Substitutions in a nanobody modelled against a Microbacterium AAA domain protein

The target was an AAA domain-containing protein from an unclassified Microbacterium, and the sequence used may represent just one domain of it. The site was a largely helical surface, with leucine-rich patches bordered by polar and charged loops. The binder was a 126-residue nanobody (VHH). Every structure and binding outcome here came from computation, not experiment.

Target sequence: PFTSARPPRHIAAGGTPLPEYRATAHPATGGTADPRVILAATQTVRDLLATGTVTTPDGTRTLDPSDVAVIAPHVEQSALAAASLADLPDVFVGTINQAQGLQREAVVAIHPLLGHDVTERFALDLGRLCVALSRHRAHVTVITDERSPESLAEALREQPQHSTFALHAALLARLLGTT

Starting nanobody: QVQLQESGGGLVQAGGSLRLSCAASGGFADFVAMAWFRQAPGKAREFAAGIIIILGITDYEDSVKGRFTISRDNAKNTMYLQMNSLKPEDTAVYYCAASETPRGPSIRDLSFYDYWGKGTQVTVSS

A model of the two together, with the target as the first chain:
């Protein structure tokens, strides 16, 4: 049987270790391309690069732009983030589709529900969320819609047996609780 | 190529317990979700239990909730299904499933999974 374990790895910001997953919540009443969301994502990249280090059993080194990715559910979001990060061309910026197979030390992911009614089937695609949350080696920051927890709770009150709403709510609660 | 191998099936009396194992081997794959499906004679293959490996969120079909527990040993790349208080209606072939690049809205959907084991028979006698 397969018995090997992966080497430990983490990112620290300003000397403080970051958890593997964290999330921040933001207004997105301007929709999926709300400038506050784009700024939250791109400022997170800049903050990580300003003070970030990655530690493995081989040692600790400074994060550089080629260690970082921004992953967005929509082409417009990725285009706006890329324009904002034009001074950092080695940072990957792309859609969930474009990020298939990608691995970076740190990922800033825009949550697929952000800017959507939670009943929209495209935004509820759990597979897209899982791909976005699995492109990292050390760390993911998830940019979330501050309205999503209550919207999911309302949807579950109307359909208490809806497993997809329940799974999204559980994942989001876990992400927000790890900050 | 990634291969999944189930083990631990067999014949058990009602009220008894079994533990199924699903070992993954071959290929270089980071699974994001794994699940157990079961297929009773004359029925469609149905979700029994699953885990979103990201953040460790589990989900159980209503008829097994409280009796079945899914778990993983990351070091061994192995998933388990502990089945307690077994009933004759749990009789089925149990299939291990895993996904690297899931497609679709839910871990309960067959289309969510890229890789499938060949199945292990569980028979619960009354």
């Amino acid at each position: 049987p397969f018995t090997s374990a992966r080497p430990p790895r983490h990112i620290a910001a300003g000397g403080t270790p970051l958890p593997e997953y964290r999330a921040t919540a933001h207004p997105a009443t301007g929709g999926t391309a709300d400038p506050r969301v784009i700024l939250a994502a791109t400022q997170t990249v800049r903050d990580l690069l300003a003070t970030g280090t990655v530690t493995t059993p081989d040692g600790t080194r400074t994060l550089d732009p080629s260690d970082v990715a921004v992953i967005a559910p929509h082409v417009e979001q990725s285009a706006l983030a890329a324009a904002s990060l034009a001074d950092l061309p080695d940072v990957f910026v792309g859609t969930i589709n474009q990020a298939q197979g990608l691995q970076r030390e740190a990922v800033v992911a825009i949550h697929p529900l952000l800017g959507h009614d939670v009943t929209e089937r495209f935004a509820l695609d759990l597979g897209r969320l899982c791909v976005a949350l699995s492109r990292h080696r050390a760390h993911v920051t998830v940019i979330t819609d501050e309205r999503s927890p209550e919207s999911l709770a309302e949807a579950l009150r109307e359909q208490p047996q809806h497993s997809t709403f329940a799974l999204h709510a559980a994942l989001l609660a876990r992400l927000l609780g790890t900050t | 190529q990634v291969q999944l191998q189930e083990s631990g099936g067999g014949l058990v009396q009602a009220g008894g317990s079994l533990r199924l194992s699903c070992a993954a081997s071959g290929g270089f794959a980071d699974f994001v979700a794994m699940a157990w499906f079961r297929q009773a004679p004359g029925k469609a293959r149905e979700f029994a239990a699953g885990i979103i490996i990201i953040l460790g969120i589990t989900d159980y079909e209503d008829s097994v909730k409280g009796r079945f527990t899914i778990s993983r040993d990351n070091a061994k790349n192995t998933m388990y299904l502990q089945m307690n208080s077994l009933k004759p209606e749990d009789t089925a072939v149990y299939y291990c499933a895993a996904s690297e690049t899931p497609r679709g809205p839910s871990i309960r959907d067959l289309s969510f999974y890229d890789y499938w084991g060949k199945g292990t028979q569980v028979t619960v006698s009354s």

Numbering ran sequentially along each chain, without an antibody scheme. All substitutions were in the nanobody, and residues of its partner are marked "target". Each variant was built from and compared with the reference, the best design up to that point.

Variant 1. Asp30Gly with Pro105Ser underperformed the starting design in silico. Glycine gave up the CDR1 salt bridge to target Arg6. In CDR3, serine kept the backbone hydrogen bond to target Leu126, but Phe112 lost its packing on that leucine. The missing charge or a more flexible loop could have been responsible.

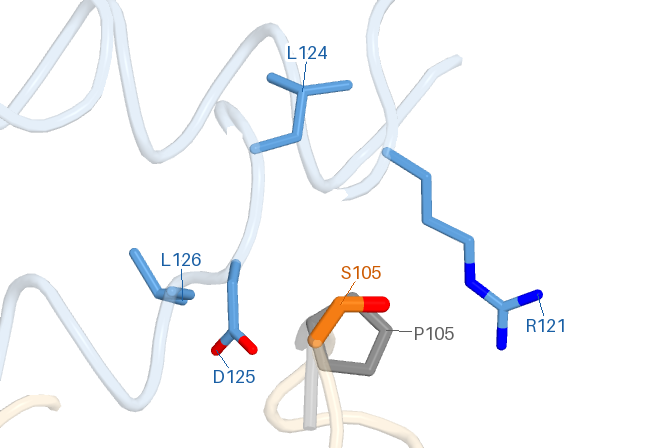
Pro105Ser near target Arg121, Leu124, Asp125 and Leu126, with the old side chain gray, the new one orange and target residues blue. Only one of the repeated predictions is pictured each time, with dashes for its possible hydrogen bonds; the text goes by what most predictions agree on, which may be fewer bonds.

Variant 2. Ile54Leu with Gly104Pro gave a much poorer predicted binder, with no reliable docking arrangement. In the reference, Ile54 of CDR2 packed against target Tyr21, Cys130 and Leu133, while Gly104 made a backbone hydrogen bond with target Gly127. Proline restricts the backbone and lacks an amide hydrogen, so it may have disrupted that pairing, though the leucine could also have contributed.

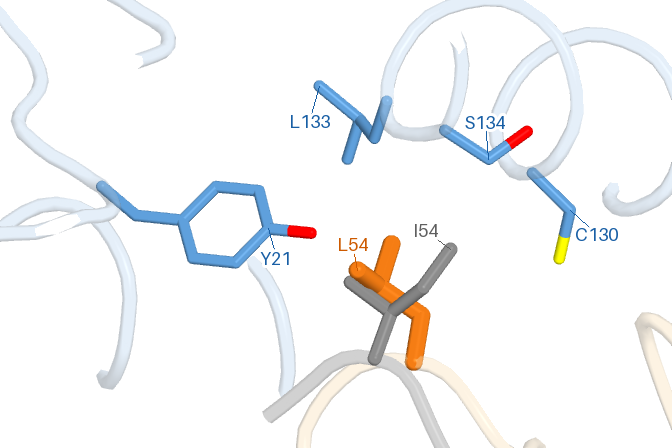
Ile54Leu beside target Tyr21, Cys130, Leu133 and Ser134.

Variant 3. With Ile52Leu and Ile53Leu in CDR2, predicted affinity was higher. Leu52 kept the packing on target Leu126 but lost that on target Leu171, and position 53 had no consistent contact before or after. The contacts did not explain the gain. This variant became the reference.

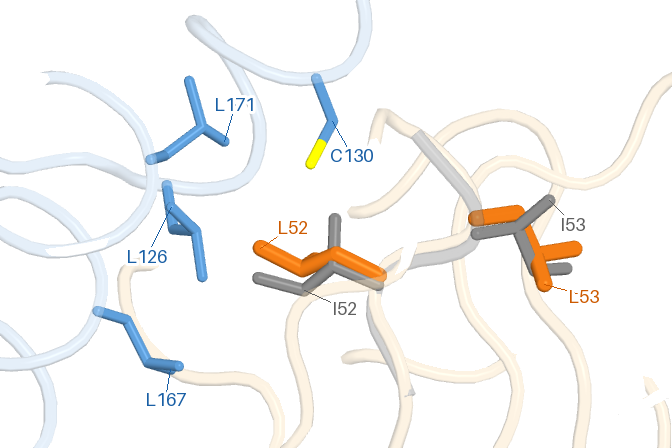
Ile52Leu and Ile53Leu with target Leu126, Cys130, Leu167 and Leu171.

Variant 4. Ile54Phe with Phe112Ile underperformed by a wide margin in silico. No dependable pose emerged. Ile54 had sat against target Tyr21, Cys130 and Leu133, and Phe112 against target Leu126 and Gly127. Enlarging one hydrophobic side chain while shrinking the other may have spoiled the fit.

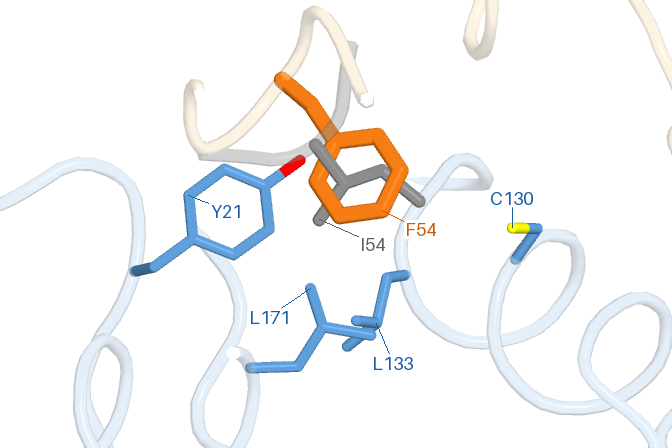
Ile54Phe among target Tyr21, Cys130, Leu133 and Leu171.

Variant 5. Phe31Gly, Thr101Tyr and Arg103Glu together made a better predicted binder. None of the original residues had held a steady contact. Tyr101 now packed on target Gln100 and Val131 and hydrogen-bonded to the backbone of target Gly101, while Glu103 only grazed the surface and Gly31 stayed clear. Asp30 gained a salt bridge to target Arg135, and Gly104 a backbone hydrogen bond to target Asp125. Tyrosine's reach plausibly helped, but it was not tested alone. All three substitutions were carried forward.

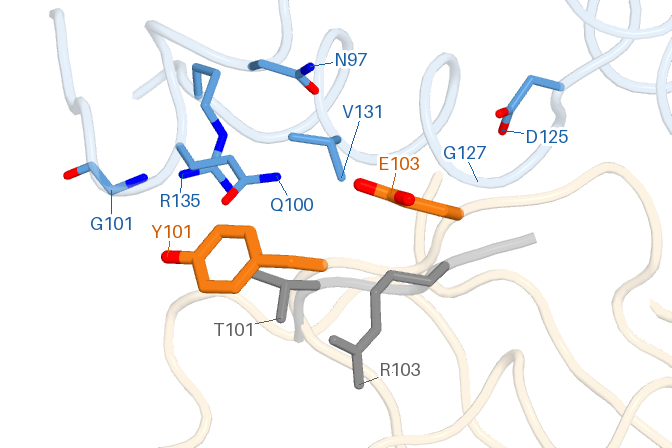
Thr101Tyr and Arg103Glu facing target Asn97, Gln100, Gly101, Asp125, Gly127, Val131 and Arg135.

Variant 6. Asp30Leu, Ile57Pro and Tyr101Leu left predicted affinity about unchanged. The salt bridge to target Arg135 disappeared, and Leu101 retained only the packing on target Gln100. Pro57 lay against target Leu171 and Arg174, where isoleucine had met target Ala170 and Leu171. A new hydrogen bond from the Gly56 backbone to target Arg174 may have helped offset the losses. The reference was retained.

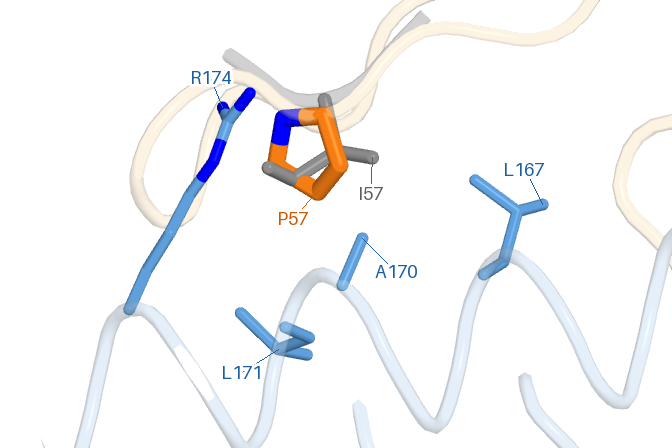
Ile57Pro near target Leu167, Ala170, Leu171 and Arg174.

Variant 7. Asp59Glu, Glu100Ala and Ile107Glu lowered predicted affinity sharply. Asp59 and Ile107 had both packed on target Leu167. Glu59 scarcely reached it, and Glu107 lay against target Leu126 instead, while position 100 remained peripheral. Placing a carboxylate among leucines was probably costly, since they cannot replace the water it sheds.

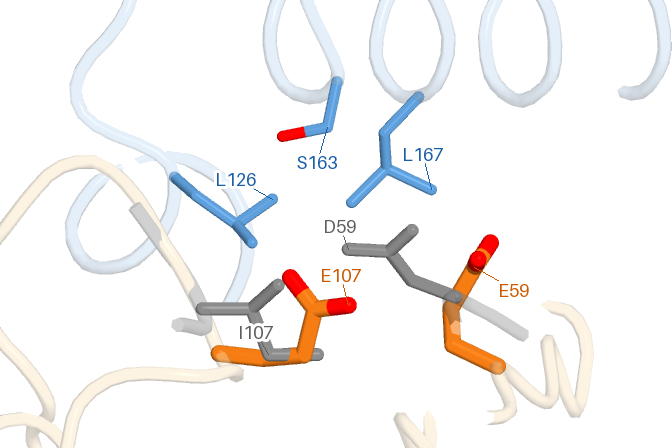
Ile107Glu and Asp59Glu with target Leu126, Ser163 and Leu167.

Variant 8. Tyr101Phe, Gly104Arg and Ser106Met yielded a far poorer predicted binder. Phe101, lacking the hydroxyl, kept none of tyrosine's contacts. Arg104 packed on target Leu124 but lost glycine's backbone hydrogen bonds to target Asp125, Leu126 and Gly127. Met106 added packing on target Leu124 and Thr164, which apparently could not compensate.

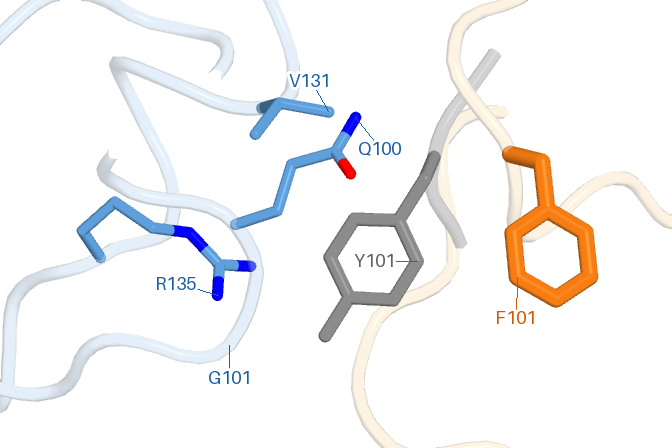
Tyr101Phe beside target Gln100, Gly101, Val131 and Arg135.

Variant 9. The combination of Leu55Ile, Gly104Leu and Ser106Ile strongly underperformed in silico. Its placement on the target was uncertain. Leu55 had packed on target Tyr21, Arg174 and Leu175, whereas Ser106 had only brushed target Thr164. As in variants 2 and 8, Gly104 was replaced, suggesting that the close backbone approach there left little room for a side chain.

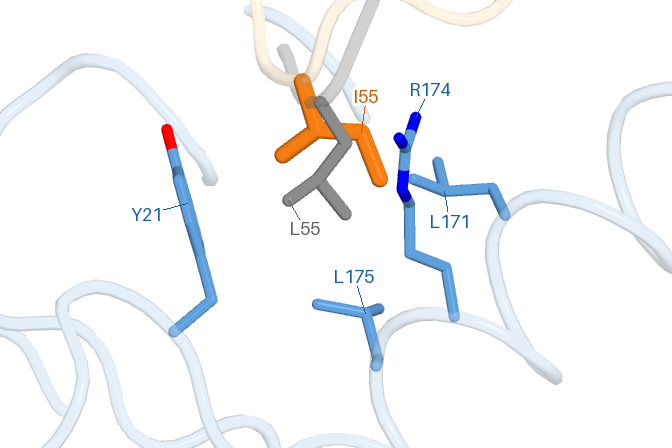
Leu55Ile near target Tyr21, Leu171, Arg174 and Leu175.

Variant 10. Predicted affinity was much lower with Ile57Tyr, Tyr101Glu and Arg108Gly. Glu101 kept the hydrogen bond to target Gly101 and formed a salt bridge with target Arg135, but Asp30 lost its own bridge to that arginine, and the packing on target Val131 vanished. Tyr57 spread over target Leu167, Leu171 and Arg174, while Gly108 gave up target Ser163. The new charge pair seemed to replace an interaction rather than add one.

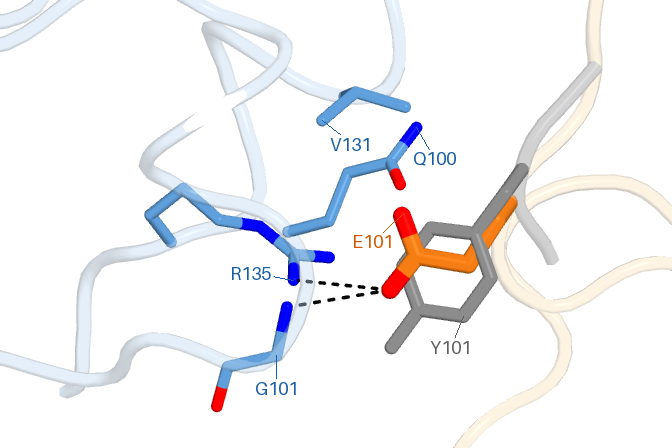
Tyr101Glu with target Gln100, Gly101, Val131 and Arg135.

Variant 11. Ile54Phe with Ile107Trp was a markedly poorer predicted binder. Phe54 still occupied the hydrophobic patch, exchanging target Ser134 for target Cys130, and Trp107 added target Leu126 to its contact with target Leu167. However, Leu52 lost target Leu126 and Cys130, and Asp59 lost target Leu167. The larger rings may have crowded out their neighbours.

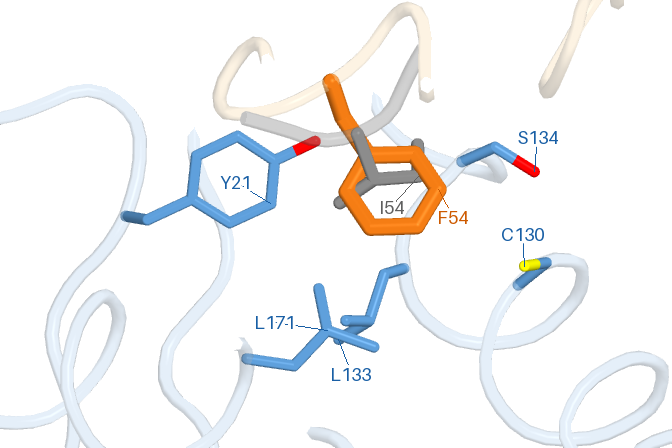
Ile54Phe against target Tyr21, Cys130, Leu133, Ser134 and Leu171.

Variant 12. Gly56Asp, Ser99Ala and Ser111Glu outperformed the reference in silico. None of these positions made a steady contact before or after. Elsewhere, Leu55 regained packing on target Leu171 as Leu52 lost it, and framework residues Arg72 and Asn74 packed on target Phe2. The effect was presumably indirect, perhaps through loop shape or overall charge. This variant became the reference.

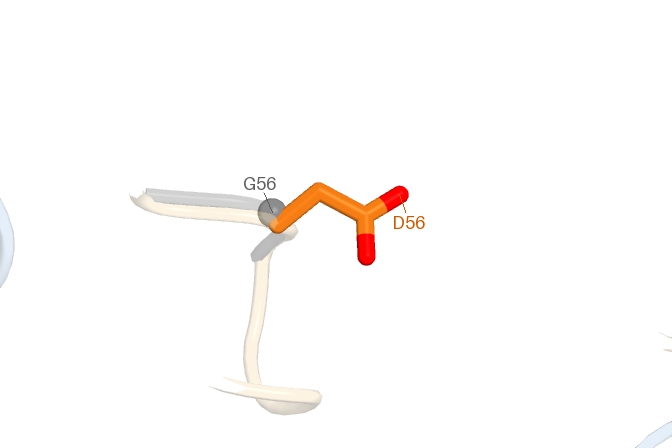
Gly56Asp, with no target residue close enough to be drawn.

Variant 13. Asp30Trp with Val32Asn in CDR1 brought a large drop in predicted affinity. Trp30 lost the salt bridge to target Arg135 and merely skimmed target Pro1. Asn32 kept valine's packing on target Cys130 and added a hydrogen bond to target Ser134, but Asn74 lost its contacts with target Phe2 and Ser4. Since variant 6 had tolerated losing the bridge, tryptophan's bulk or asparagine's polarity may have mattered more.

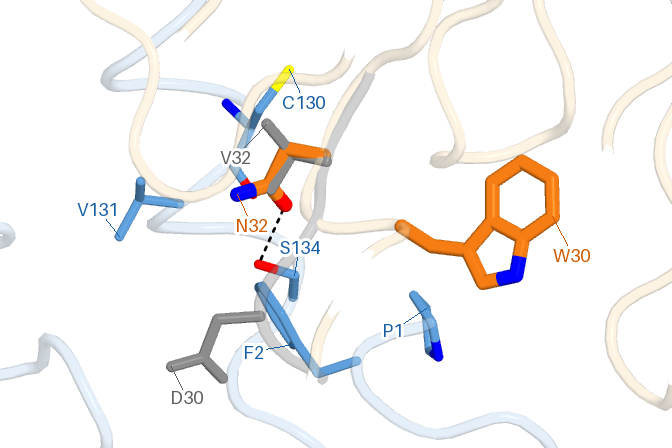
Asp30Trp and Val32Asn near target Pro1, Phe2, Cys130, Val131 and Ser134, with the old binder laid onto the new pose.

Variant 14. Tyr101Ser with Arg108Ser underperformed badly in silico. Ser101 made only a glancing contact with target Gln100, losing tyrosine's packing and hydrogen bond, and Ser108 hardly reached target Ser163, where arginine had packed. Gly104 also lost its bond to target Asp125. The serines were probably too short to brace CDR3.

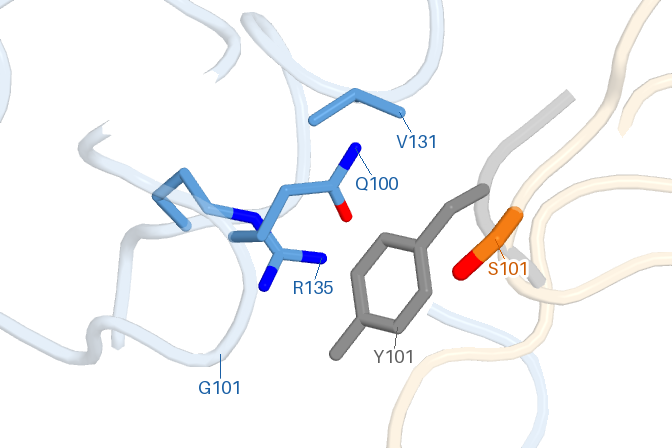
Tyr101Ser facing target Gln100, Gly101, Val131 and Arg135.

Variant 15. Phe28Ser, Leu55Ile and Arg108Val produced a much poorer predicted binder. Ile55 kept most of leucine's contacts but missed target Leu175, and neighbouring Ile54 lost target Tyr21. Val108 no longer met target Ser163, Ser28 lost a marginal contact with target Phe2, and the Asp30 salt bridge broke. Isoleucine's earlier branching may have shifted CDR2, but the losses were too scattered to assign.

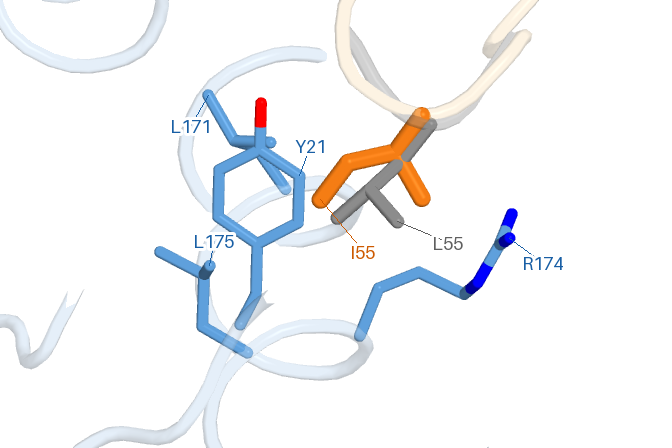
Leu55Ile beside target Tyr21, Leu171, Arg174 and Leu175.

Variant 16. With Phe28Asn, Glu100Pro and Pro102Asn, predicted affinity was far lower. Asn102 only brushed target Gly127, on which proline had packed, and position 28 stayed marginal. Pro100 reached target Phe2, but Arg72 and Asn74 lost that residue, and Asn74 its hydrogen bond to target Ser4. Relocating the proline may have reshaped CDR3.

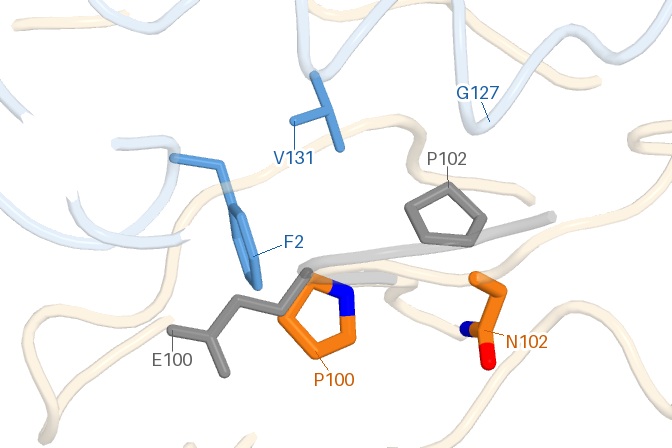
Pro102Asn and Glu100Pro with target Phe2, Gly127 and Val131.

Variant 17. Ala29Phe, Ile54Trp and Arg108His substantially underperformed in silico. Trp54 exchanged target Ser134 for target Leu171, while Leu55 lost target Leu171 and Leu175, again suggesting crowding. Phe29 only skirted the target's N-terminus, and His108 made a fainter contact with target Ser163 than arginine had.

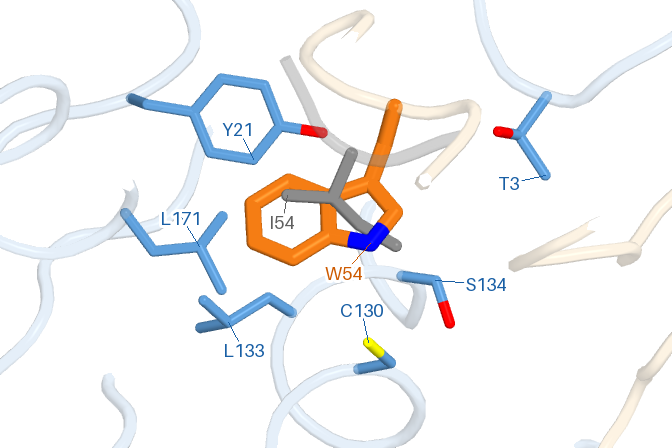
Ile54Trp near target Thr3, Tyr21, Cys130, Leu133, Ser134 and Leu171.

The best design overall was variant 12, a far better predicted binder than the start, with a confidently modelled interface. It carried Phe31Gly, Ile52Leu, Ile53Leu, Gly56Asp, Ser99Ala, Thr101Tyr, Arg103Glu and Ser111Glu.

Final nanobody: QVQLQESGGGLVQAGGSLRLSCAASGGFADGVAMAWFRQAPGKAREFAAGILLILDITDYEDSVKGRFTISRDNAKNTMYLQMNSLKPEDTAVYYCAAAEYPEGPSIRDLEFYDYWGKGTQVTVSS

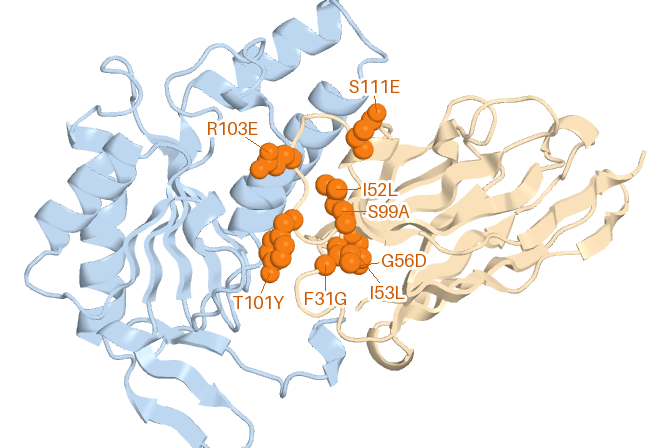
The whole final complex, with the target pale blue, the nanobody pale orange and side chains that differ from the start as orange spheres.

Because substitutions always came in groups, the preferences at single positions remained inferences. In CDR2, the predictions favored medium-sized aliphatic side chains: Leu52 on target Leu126 and Cys130, Ile54 on target Tyr21, Cys130 and Leu133, and Leu55 on target Leu171, Arg174 and Leu175. In CDR3, they favored Pro102 and Gly104 lying close to target residues 125 to 127, nonpolar Ile107 on target Leu167, and the long Arg108 at target Ser163. Tyr101 offered both packing and a hydrogen bond, although one variant with leucine there held level. Asp30 paired usefully but not indispensably with target Arg135, Val32 covered target Cys130, and the framework rested on target Phe2 and Ser4. The predictions disfavored variants with an aromatic ring at 54, isoleucine at 55, any tested replacement of Gly104, a carboxylate or tryptophan at 107, or a shorter side chain at 108, even where these made new contacts.